User: The target is a Peptidase S24/S26A/S26B/S26C domain-containing protein from Bifidobacterium.

Target sequence: MTQQSESQAMAHEATLFVMQMAGDSMINAGIHNGDLLIVDRSLAPVPGDVVAAVMDDEIAIKRLVSRAGITILHAENPRYPDYMPSNGASPAIWGIVTDVIHPLISSSDRRTTASANTSTPTTLVPAC

Starting minibinder: PSEPDRIRLRLPIAARFAPSPAEADAQRAAIADALKNGEYELTSSDGVRYRVIEKELDEAENTVTLLAAPLR

Structure prediction before any mutation:
């Protein structure tokens, strides 16, 4: 039987991971390119969770959403379409994002966010 | 606030997508470098914010250990 504190410590180590966000598909959820994400592989995903989903041998960060009984992967950025599994299967979920680790922004970055491209991200200005 | 409110996390670094071991190693190295050179806050899914106060990188095991204290 799987017990013992020592075994649990090793199993706990195997269930939480850090990975890095790439891109801007979750910007409206406050997750930015370069942020670090804590992903828990021991949890069962439910609608509303932010998940690390396996898509074409890649991991993509999405919100799990239920619409009319169908589970879809939703990007928190209107530029990106929803993903629905084409074969009716549930999406393959690698793990659930439980924490976002944000770099602290330097004072020069704070001034930059107050300057010309001051609108909230992405809507008016293409990638610089 | 009490010192026992701190959390300690030992986190293996995972590659986001890595079709080869070399690409996986490059992604892990980039995360390790970012953690070494930066200061960080952690926001949990329930909205609790933490300041990362200590970071320890184990490059041989590709893991990072974070000590974080809740913001008040």
């Amino acid at each position: 039987m799987t017990q013992q504190s020592e075994s649990q410590a090793m199993a706990h180590e195997a269930t939480l991971f850090v990975m890095q966000m790439a891109g801007d598909s979750m910007i409206n959820a406050g997750i930015h390119n370069g942020d670090l994400l804590i992903v828990d592989r021991s949890l069962a995903p439910v609608p509303g969770d932010v998940v690390a989903a396996v898509m074409d041998d890649e991991i993509a960060i999405k919100r799990l959403v239920s619409r009319a009984g169908i589970t879809i992967l939703h990007a928190e950025n209107p530029r990106y379409p929803d993903y629905m599994p084409s074969n009716g299967a549930s999406p393959a979920i690698w793990g659930i994002v439980t924490d976002v680790i944000h770099p602290l922004i330097s004072s020069s970055d704070r001034r930059t966010t107050a300057s010309a491209n001051t609108s909230t991200p992405t809507t008016l200005v293409p990638a610089c | 606030p009490s010192e026992p409110d701190r959390i300690r996390l030992r986190l293996p670094i995972a590659a986001r997508f890595a079709p080869s071991p070399a690409e996986a190693d490059a992604q892990r190295a980039a995360i390790a470098d970012a953690l070494k050179n930066g200061e960080y806050e952690l926001t949990s899914s329930d909205g609790v914010r933490y300041r990362v106060i200590e970071k320890e990188l184990d490059e041989a095991e590709n893991t990072v250990t974070l000590l974080a204290a809740p913001l008040r």

All structures and binding effects here come from computational prediction, not laboratory measurement.

Briefly, what does L11V+E39I do to binding?

Advisor: It sharply impairs predicted binding, leaving no reliable pose. In the starting binder, Leu11 rests against target Leu16, Phe17, Val18 and Ile38, while Glu39 makes a backbone hydrogen bond with target Leu104. A shorter valine may underfill that hydrophobic patch, but either swap could be responsible.

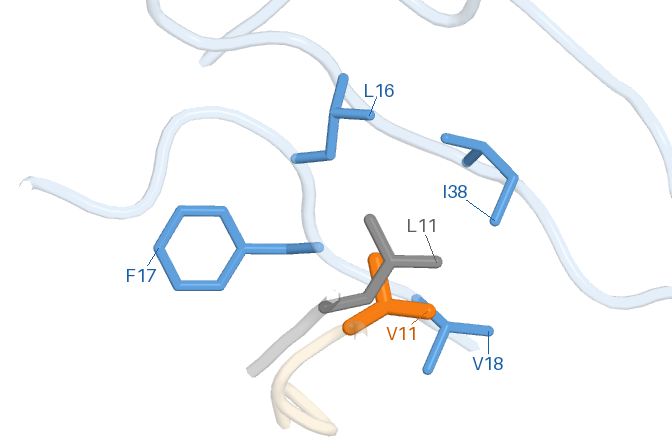
L11V beside target Leu16, Phe17, Val18 and Ile38, with the old side chain gray, the new one orange and target residues blue. Dashes in these pictures mark polar contacts in a single prediction; the text goes by what most predictions agree on, which may be fewer bonds.

User: What is the net effect of L11W+A14R+I31N+E41Q?

Advisor: A large predicted loss, with no dependable placement. Binder Leu11 and Ala14 normally lie along the target's Leu16 to Met19 strand, and Ile31 covers target Met19, Gln20 and Leu36. Tryptophan and arginine may crowd that strand, and asparagine removes hydrophobic surface, though none is tested separately.

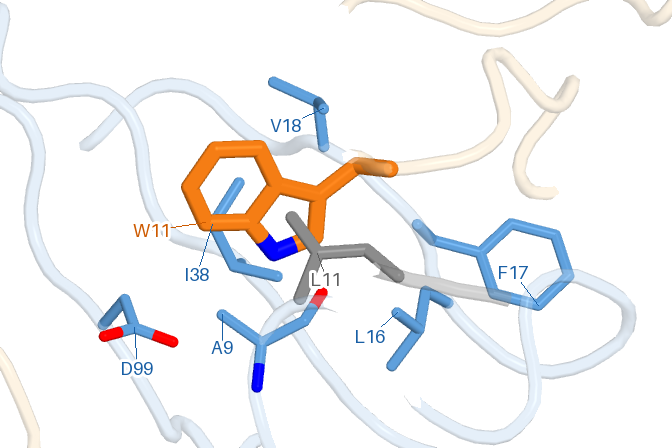
L11W near target Leu16, Phe17, Val18 and Ile38.

User: Is binding preserved in F17R+T43N+S45V+L66H?

Advisor: No, it is predicted to fall steeply, and the binder's position becomes uncertain. Its Phe17 had touched target Glu58, while Thr43 and Ser45 paired backbones with target Val100 and Thr98. Asparagine suits strands less well than threonine, which is one possible cause.

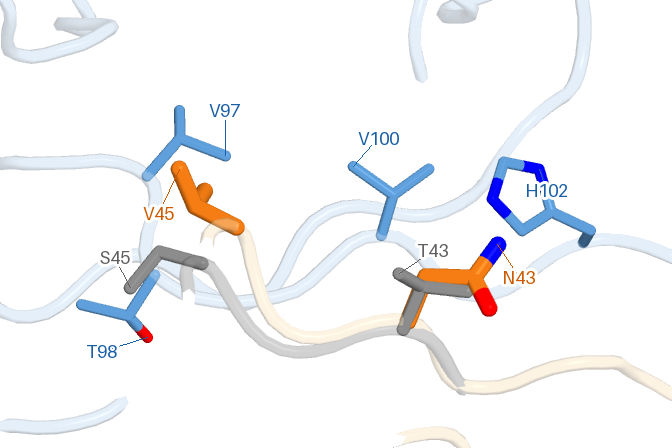
T43N and S45V overlaid on the earlier pose, near target Thr98, Val100 and His102.

User: How about L11H+L35I?

Advisor: That severely impairs modelled binding, and no convincing complex forms. Histidine brings polarity to the hydrophobic patch under binder Leu11, and isoleucine reshapes the helix residue that meets target Leu36. Either could matter.

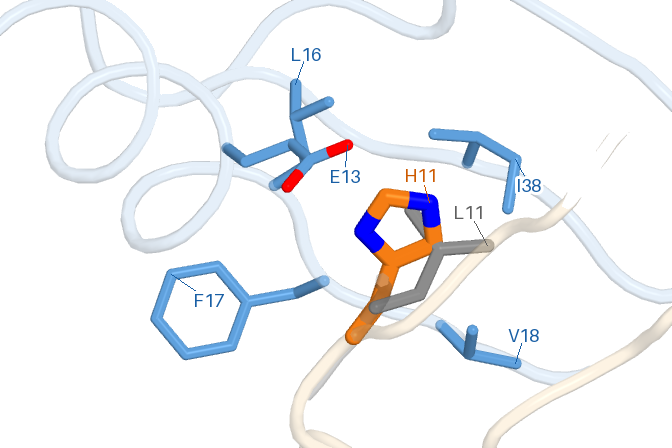
L11H beside target Leu16, Phe17, Val18 and Ile38.

User: What is the net effect of E41N+S45G?

Advisor: A predicted gain, making this the best design so far. Binder Asn41 keeps the backbone bond to target His102 and the contact with Leu104. Gly45 gives up packing against target Thr98 but retains the backbone bond. Target Met19 now meets binder Arg16 instead of Ala14. These modest changes don't clearly explain the gain.

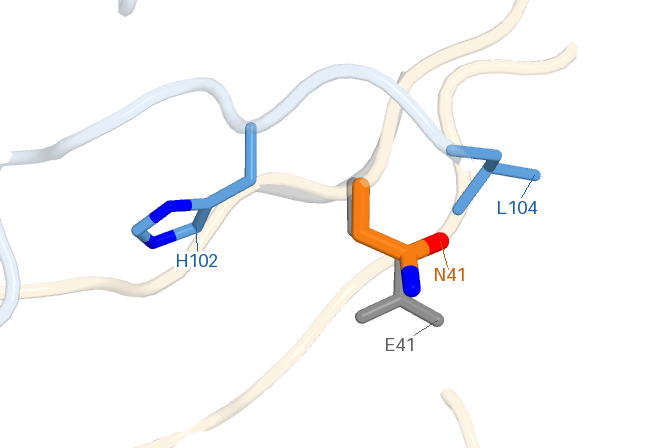
E41N next to target His102 and Leu104.

User: Does binding survive L9M+F17D+N41W+L66Q?

Advisor: No, the prediction is far poorer and gives no trustworthy pose. Binder Phe17 had lain against target Asp57 and Glu58, so aspartate there could be repelled. Bulky Trp41 beside target His102 and Leu104 is another suspect.

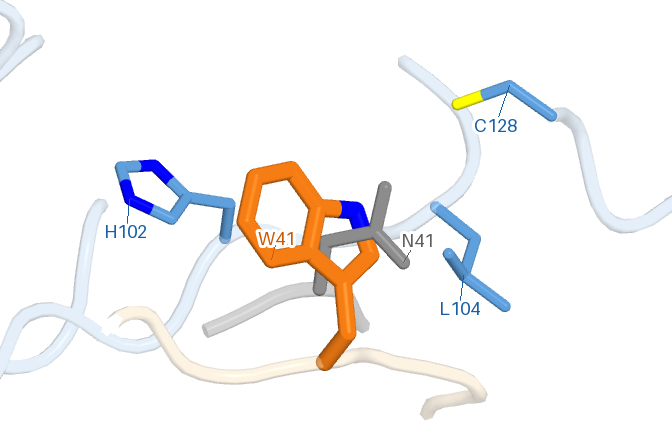
N41W near target His102 and Leu104.

User: Briefly, A30Q+A34N+G38Y+S44A?

Advisor: It improves predicted binding, and all four swaps carry forward. Binder Gly38 had no lasting contact, whereas Tyr38 lays its ring against target Ile105. Asn34 brushes target Gln20, Gln30 stays clear, and Ala44 remains marginal. Binder Ala14 also regains target Met19, and Gly45 adds a hydrogen bond to target Asp99. The tyrosine is a plausible contributor, but it isn't isolated.

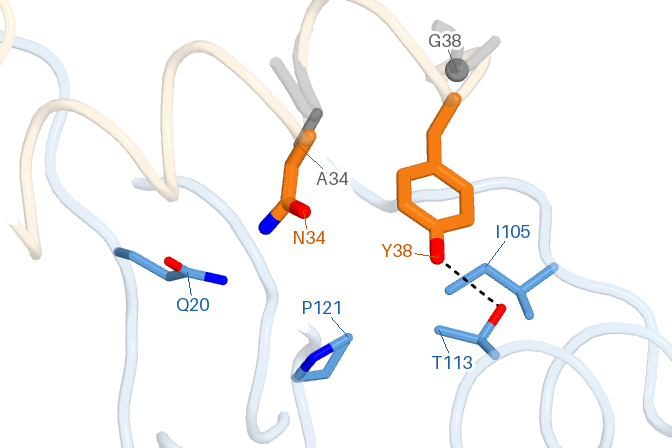
G38Y and A34N with target Ile105 and Gln20.

User: What is the net effect of I13V+N41E on the best design so far?

Advisor: A large computed loss. Binder Val13 still meets target Val18, and Glu41 still pairs with target His102. However, the pose shifts, costing binder Arg16 its backbone pairing with target Ile59 and binder Glu39 its packing on target Leu104. The smaller valine or the restored charge could each contribute.

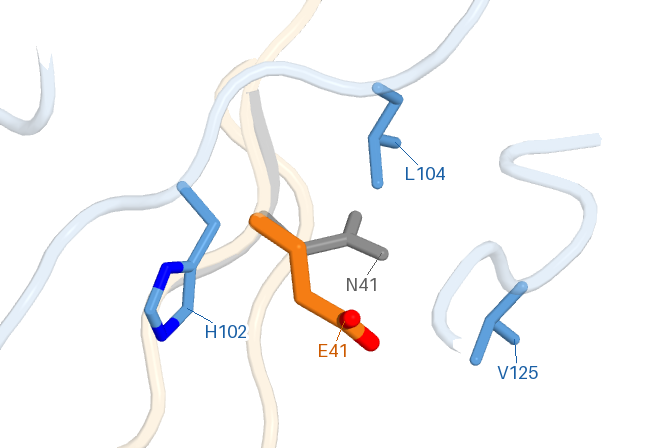
N41E near target His102 and Leu104, with the old binder overlaid on the new pose.

User: Is binding preserved with I31L+G45K+V64L+L66H?

Advisor: No, it is expected to drop greatly, with no settled pose. Binder Ile31 had fitted against target Met19 and Gln20, and Gly45 had bonded to target Thr98 and Asp99. Lysine may not suit that loop's geometry. Binder positions 64 and 66 only grazed the target, so those swaps might act through the fold.

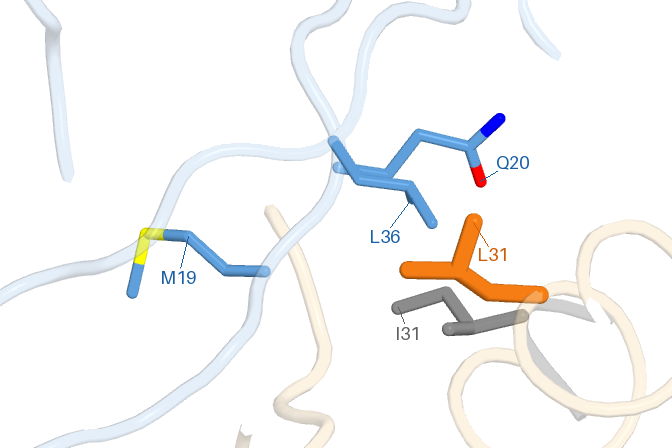
I31L overlaid on the earlier pose, beside target Met19, Gln20 and Leu36.

User: And I13R alone?

Advisor: It badly impairs predicted binding. Binder Ile13 sat against target Val18, but arginine finds no steady partner. The pose moves, and binder Leu11 loses target Leu16, Phe17 and Ile38, with binder Leu9 partly taking over. This suggests that a hydrophobic residue at 13 helps hold the neighbouring strand in place.

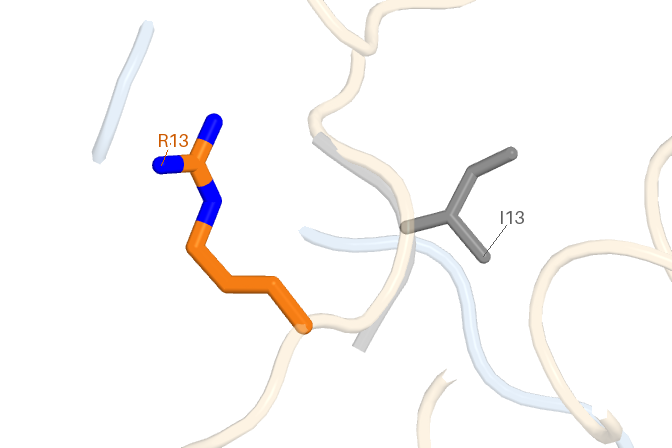
I13R with the old binder overlaid on the new pose and no target residue near enough to draw.

User: What does R10E+Q30S+E39Q+T43I do overall?

Advisor: It brings a large predicted loss. Binder Ile43 keeps the backbone bond to target Val100, but only packs against target His102, where threonine made a hydrogen bond. Gln39 preserves the contacts with target Leu104, while Glu10 and Ser30 are peripheral. The missing hydroxyl may matter, as may the charge reversal at 10.

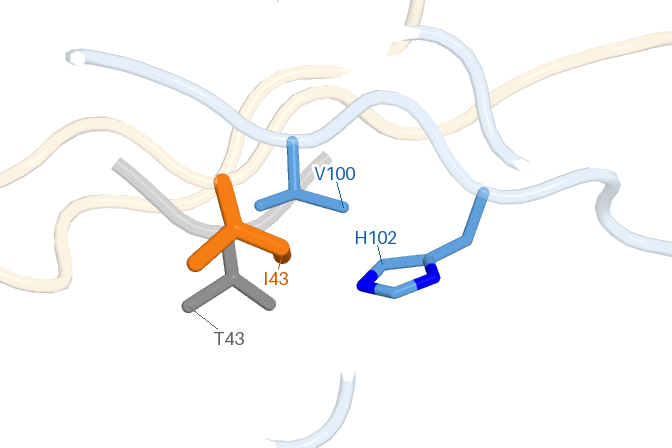
T43I beside target Val100 and His102.

User: Is binding preserved in D33S?

Advisor: Yes, it is essentially unchanged in the prediction. Neither side chain at this binder helix position makes lasting contact with the target, which probably explains it. Asp33 stays.

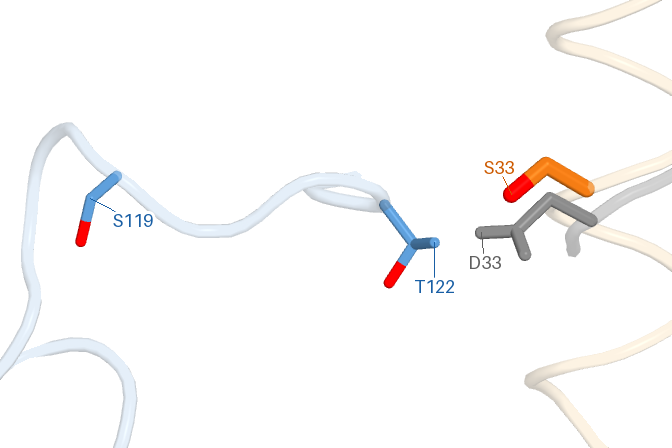
D33S with target Ser119 and Thr122.

User: Briefly, L11M+I13Y+E39K+L42M?

Advisor: It impairs predicted binding. Binder Met11, Lys39 and Met42 keep their predecessors' partners, but Tyr13 only skims target Phe17 and Val18, where isoleucine had packed against the valine. Binder Ala14 also loses target Met19. Looser packing along this strand is a reasonable guess.

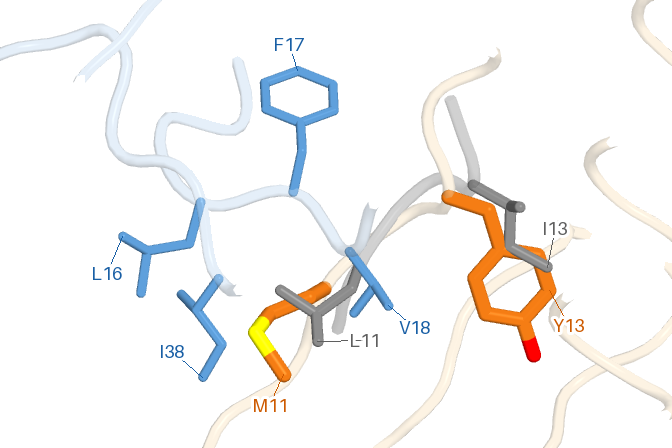
L11M and I13Y near target Leu16, Phe17, Val18 and Ile38.

User: What is the net effect of L9F+L11V+A14F+L66V?

Advisor: A large modelled loss. Binder Phe9 reaches target Ile38 and Phe14 adds target Trp94, but Val11 falls short of that same Ile38, and Val66 loses a faint touch on target Ile101. The pose shifts, breaking binder Arg16's backbone pairing with target Ile59. The ring at 14 may gain its contact by displacing the loop.

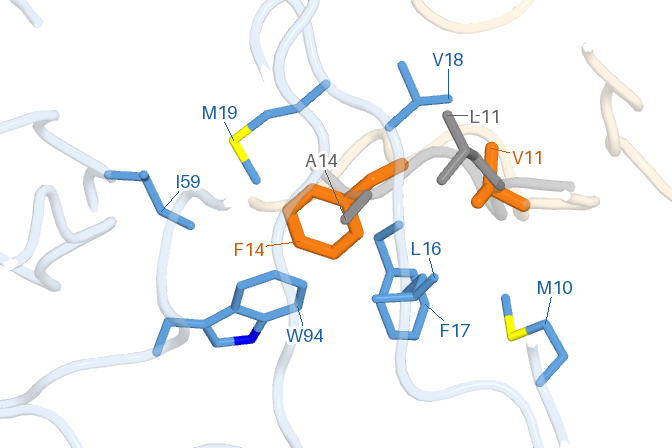
A14F and L11V with target Leu16, Phe17, Val18, Met19 and Trp94.

User: Is binding preserved with L9F by itself?

Advisor: It is predicted to be preserved and improved, so this becomes the best design so far. Binder Leu9 only grazed target Leu16 and Ile38, while phenylalanine packs against Ile38, probably covering more hydrophobic surface. The gain comes despite binder Gly45 losing its bond to target Asp99. The previous round's loss therefore seems to involve its other swaps.

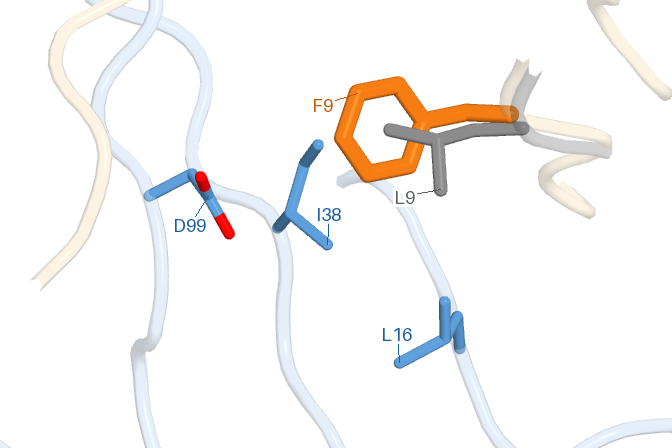
L9F beside target Leu16, Ile38 and Asp99.

User: What about P12Y+T43M+A44L+R49E?

Advisor: That strongly impairs predicted binding. Binder Tyr12 adds a backbone bond to target Leu16, but the other edge loosens. Met43 loses the bonds to target Val100 and His102, Gly45 lets go of target Thr98, and Leu42 leaves target Asp99. Leu44 makes scant contact and Glu49 none that lasts. The larger residues at 43 and 44 may disturb the strand pairing.

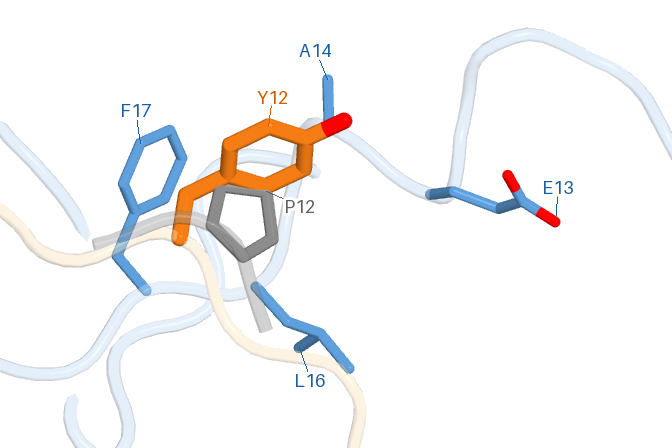
P12Y near target Ala14, Leu16 and Phe17.

User: What is the net effect of L42K?

Advisor: A large predicted loss, leaving no credible pose. Binder Leu42 packed against target Asp99 and Ile101. Although lysine might seem a match for the aspartate, the position appears to need hydrophobic packing, and burying a charge is costly.

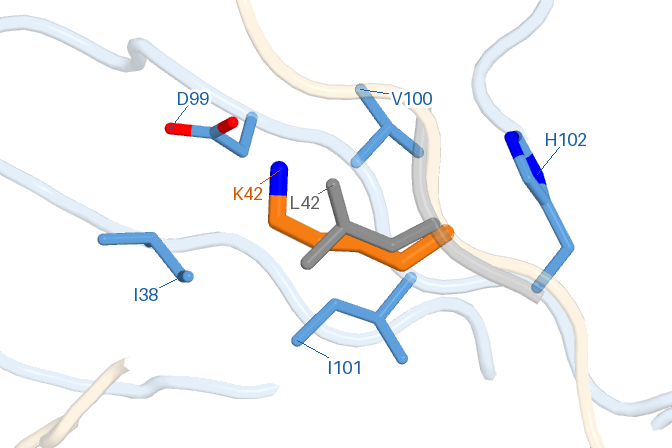
L42K overlaid on the earlier pose, near target Ile38, Asp99 and Ile101.

User: Does F9L+Y38P preserve binding?

Advisor: No, it is predicted to fall sharply, without a reliable pose. The binder gives up Phe9 against target Ile38 and Tyr38 against target Pro103 and Ile105. Earlier designs docked with Leu9, so proline is the likelier problem, perhaps distorting the loop that leads into the paired strand.

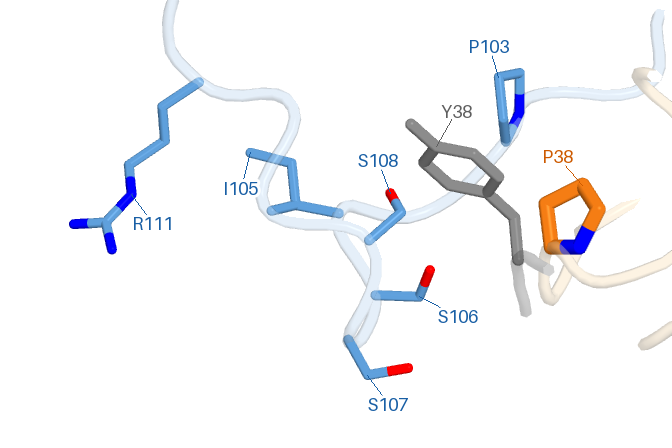
Y38P near target Pro103 and Ile105.

User: Briefly, F9H?

Advisor: It has no clear effect on predicted binding, so Phe9 stays. Binder His9 packs against target Leu16 as well as Ile38, while binder Arg16 loses its backbone pairing with target Ile59. A flat ring seems to serve here even when partly polar.

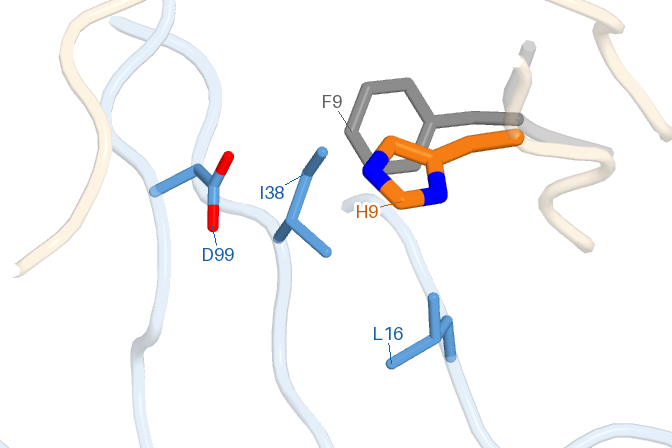
F9H beside target Leu16, Ile38 and Asp99.

User: Which design is best overall?

Advisor: The one carrying L9F+A30Q+A34N+G38Y+E41N+S44A+S45G, which is predicted to bind far better than the start, with a confidently modelled interface.

Final sequence: PSEPDRIRFRLPIAARFAPSPAEADAQRAQIADNLKNYEYNLTAGDGVRYRVIEKELDEAENTVTLLAAPLR

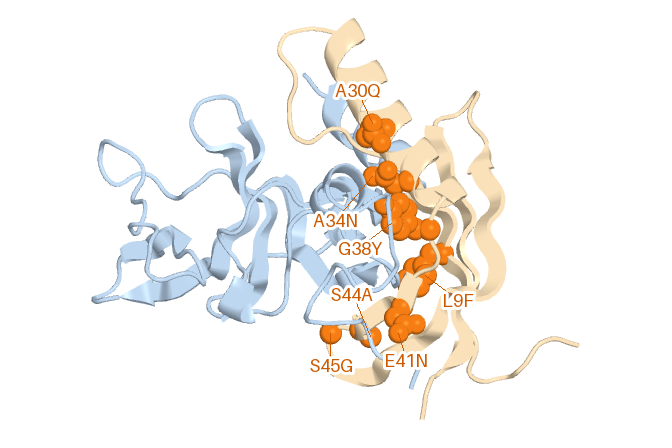
The final complex, with the target pale blue, the binder pale orange and side chains changed from the start as orange spheres.

User: What does this target want from a binder?

Advisor: The predictions favor backbone pairing along two target segments, supported by hydrophobic packing. Binder Pro12 and Ala14 bond to target Val18. Beside them, the favored side chains are a ring at 9, leucine at 11 and isoleucine at 13, covering target Leu16, Phe17, Val18 and Ile38. Binder Arg16 bonds to target Ile59, while the helix's Ile31 and Leu35 cover target Met19 and Leu36.

Along the second segment, binder residues 39, 41, 43 and 45 pair with target Leu104, His102, Val100 and Thr98. Binder Tyr40 and Leu42 pack against target Ile101, and Thr43 hydrogen-bonds to target His102. Tyr38, Asn41 and Gly45 belong to the favored design, though each arrived with other swaps.

The clearest things to avoid are the positive charges tried at binder positions 13 and 42. Bulk at 14, proline at 38 and replacing Leu11 or Thr43 also look unfavorable, but that evidence comes only from combined swaps.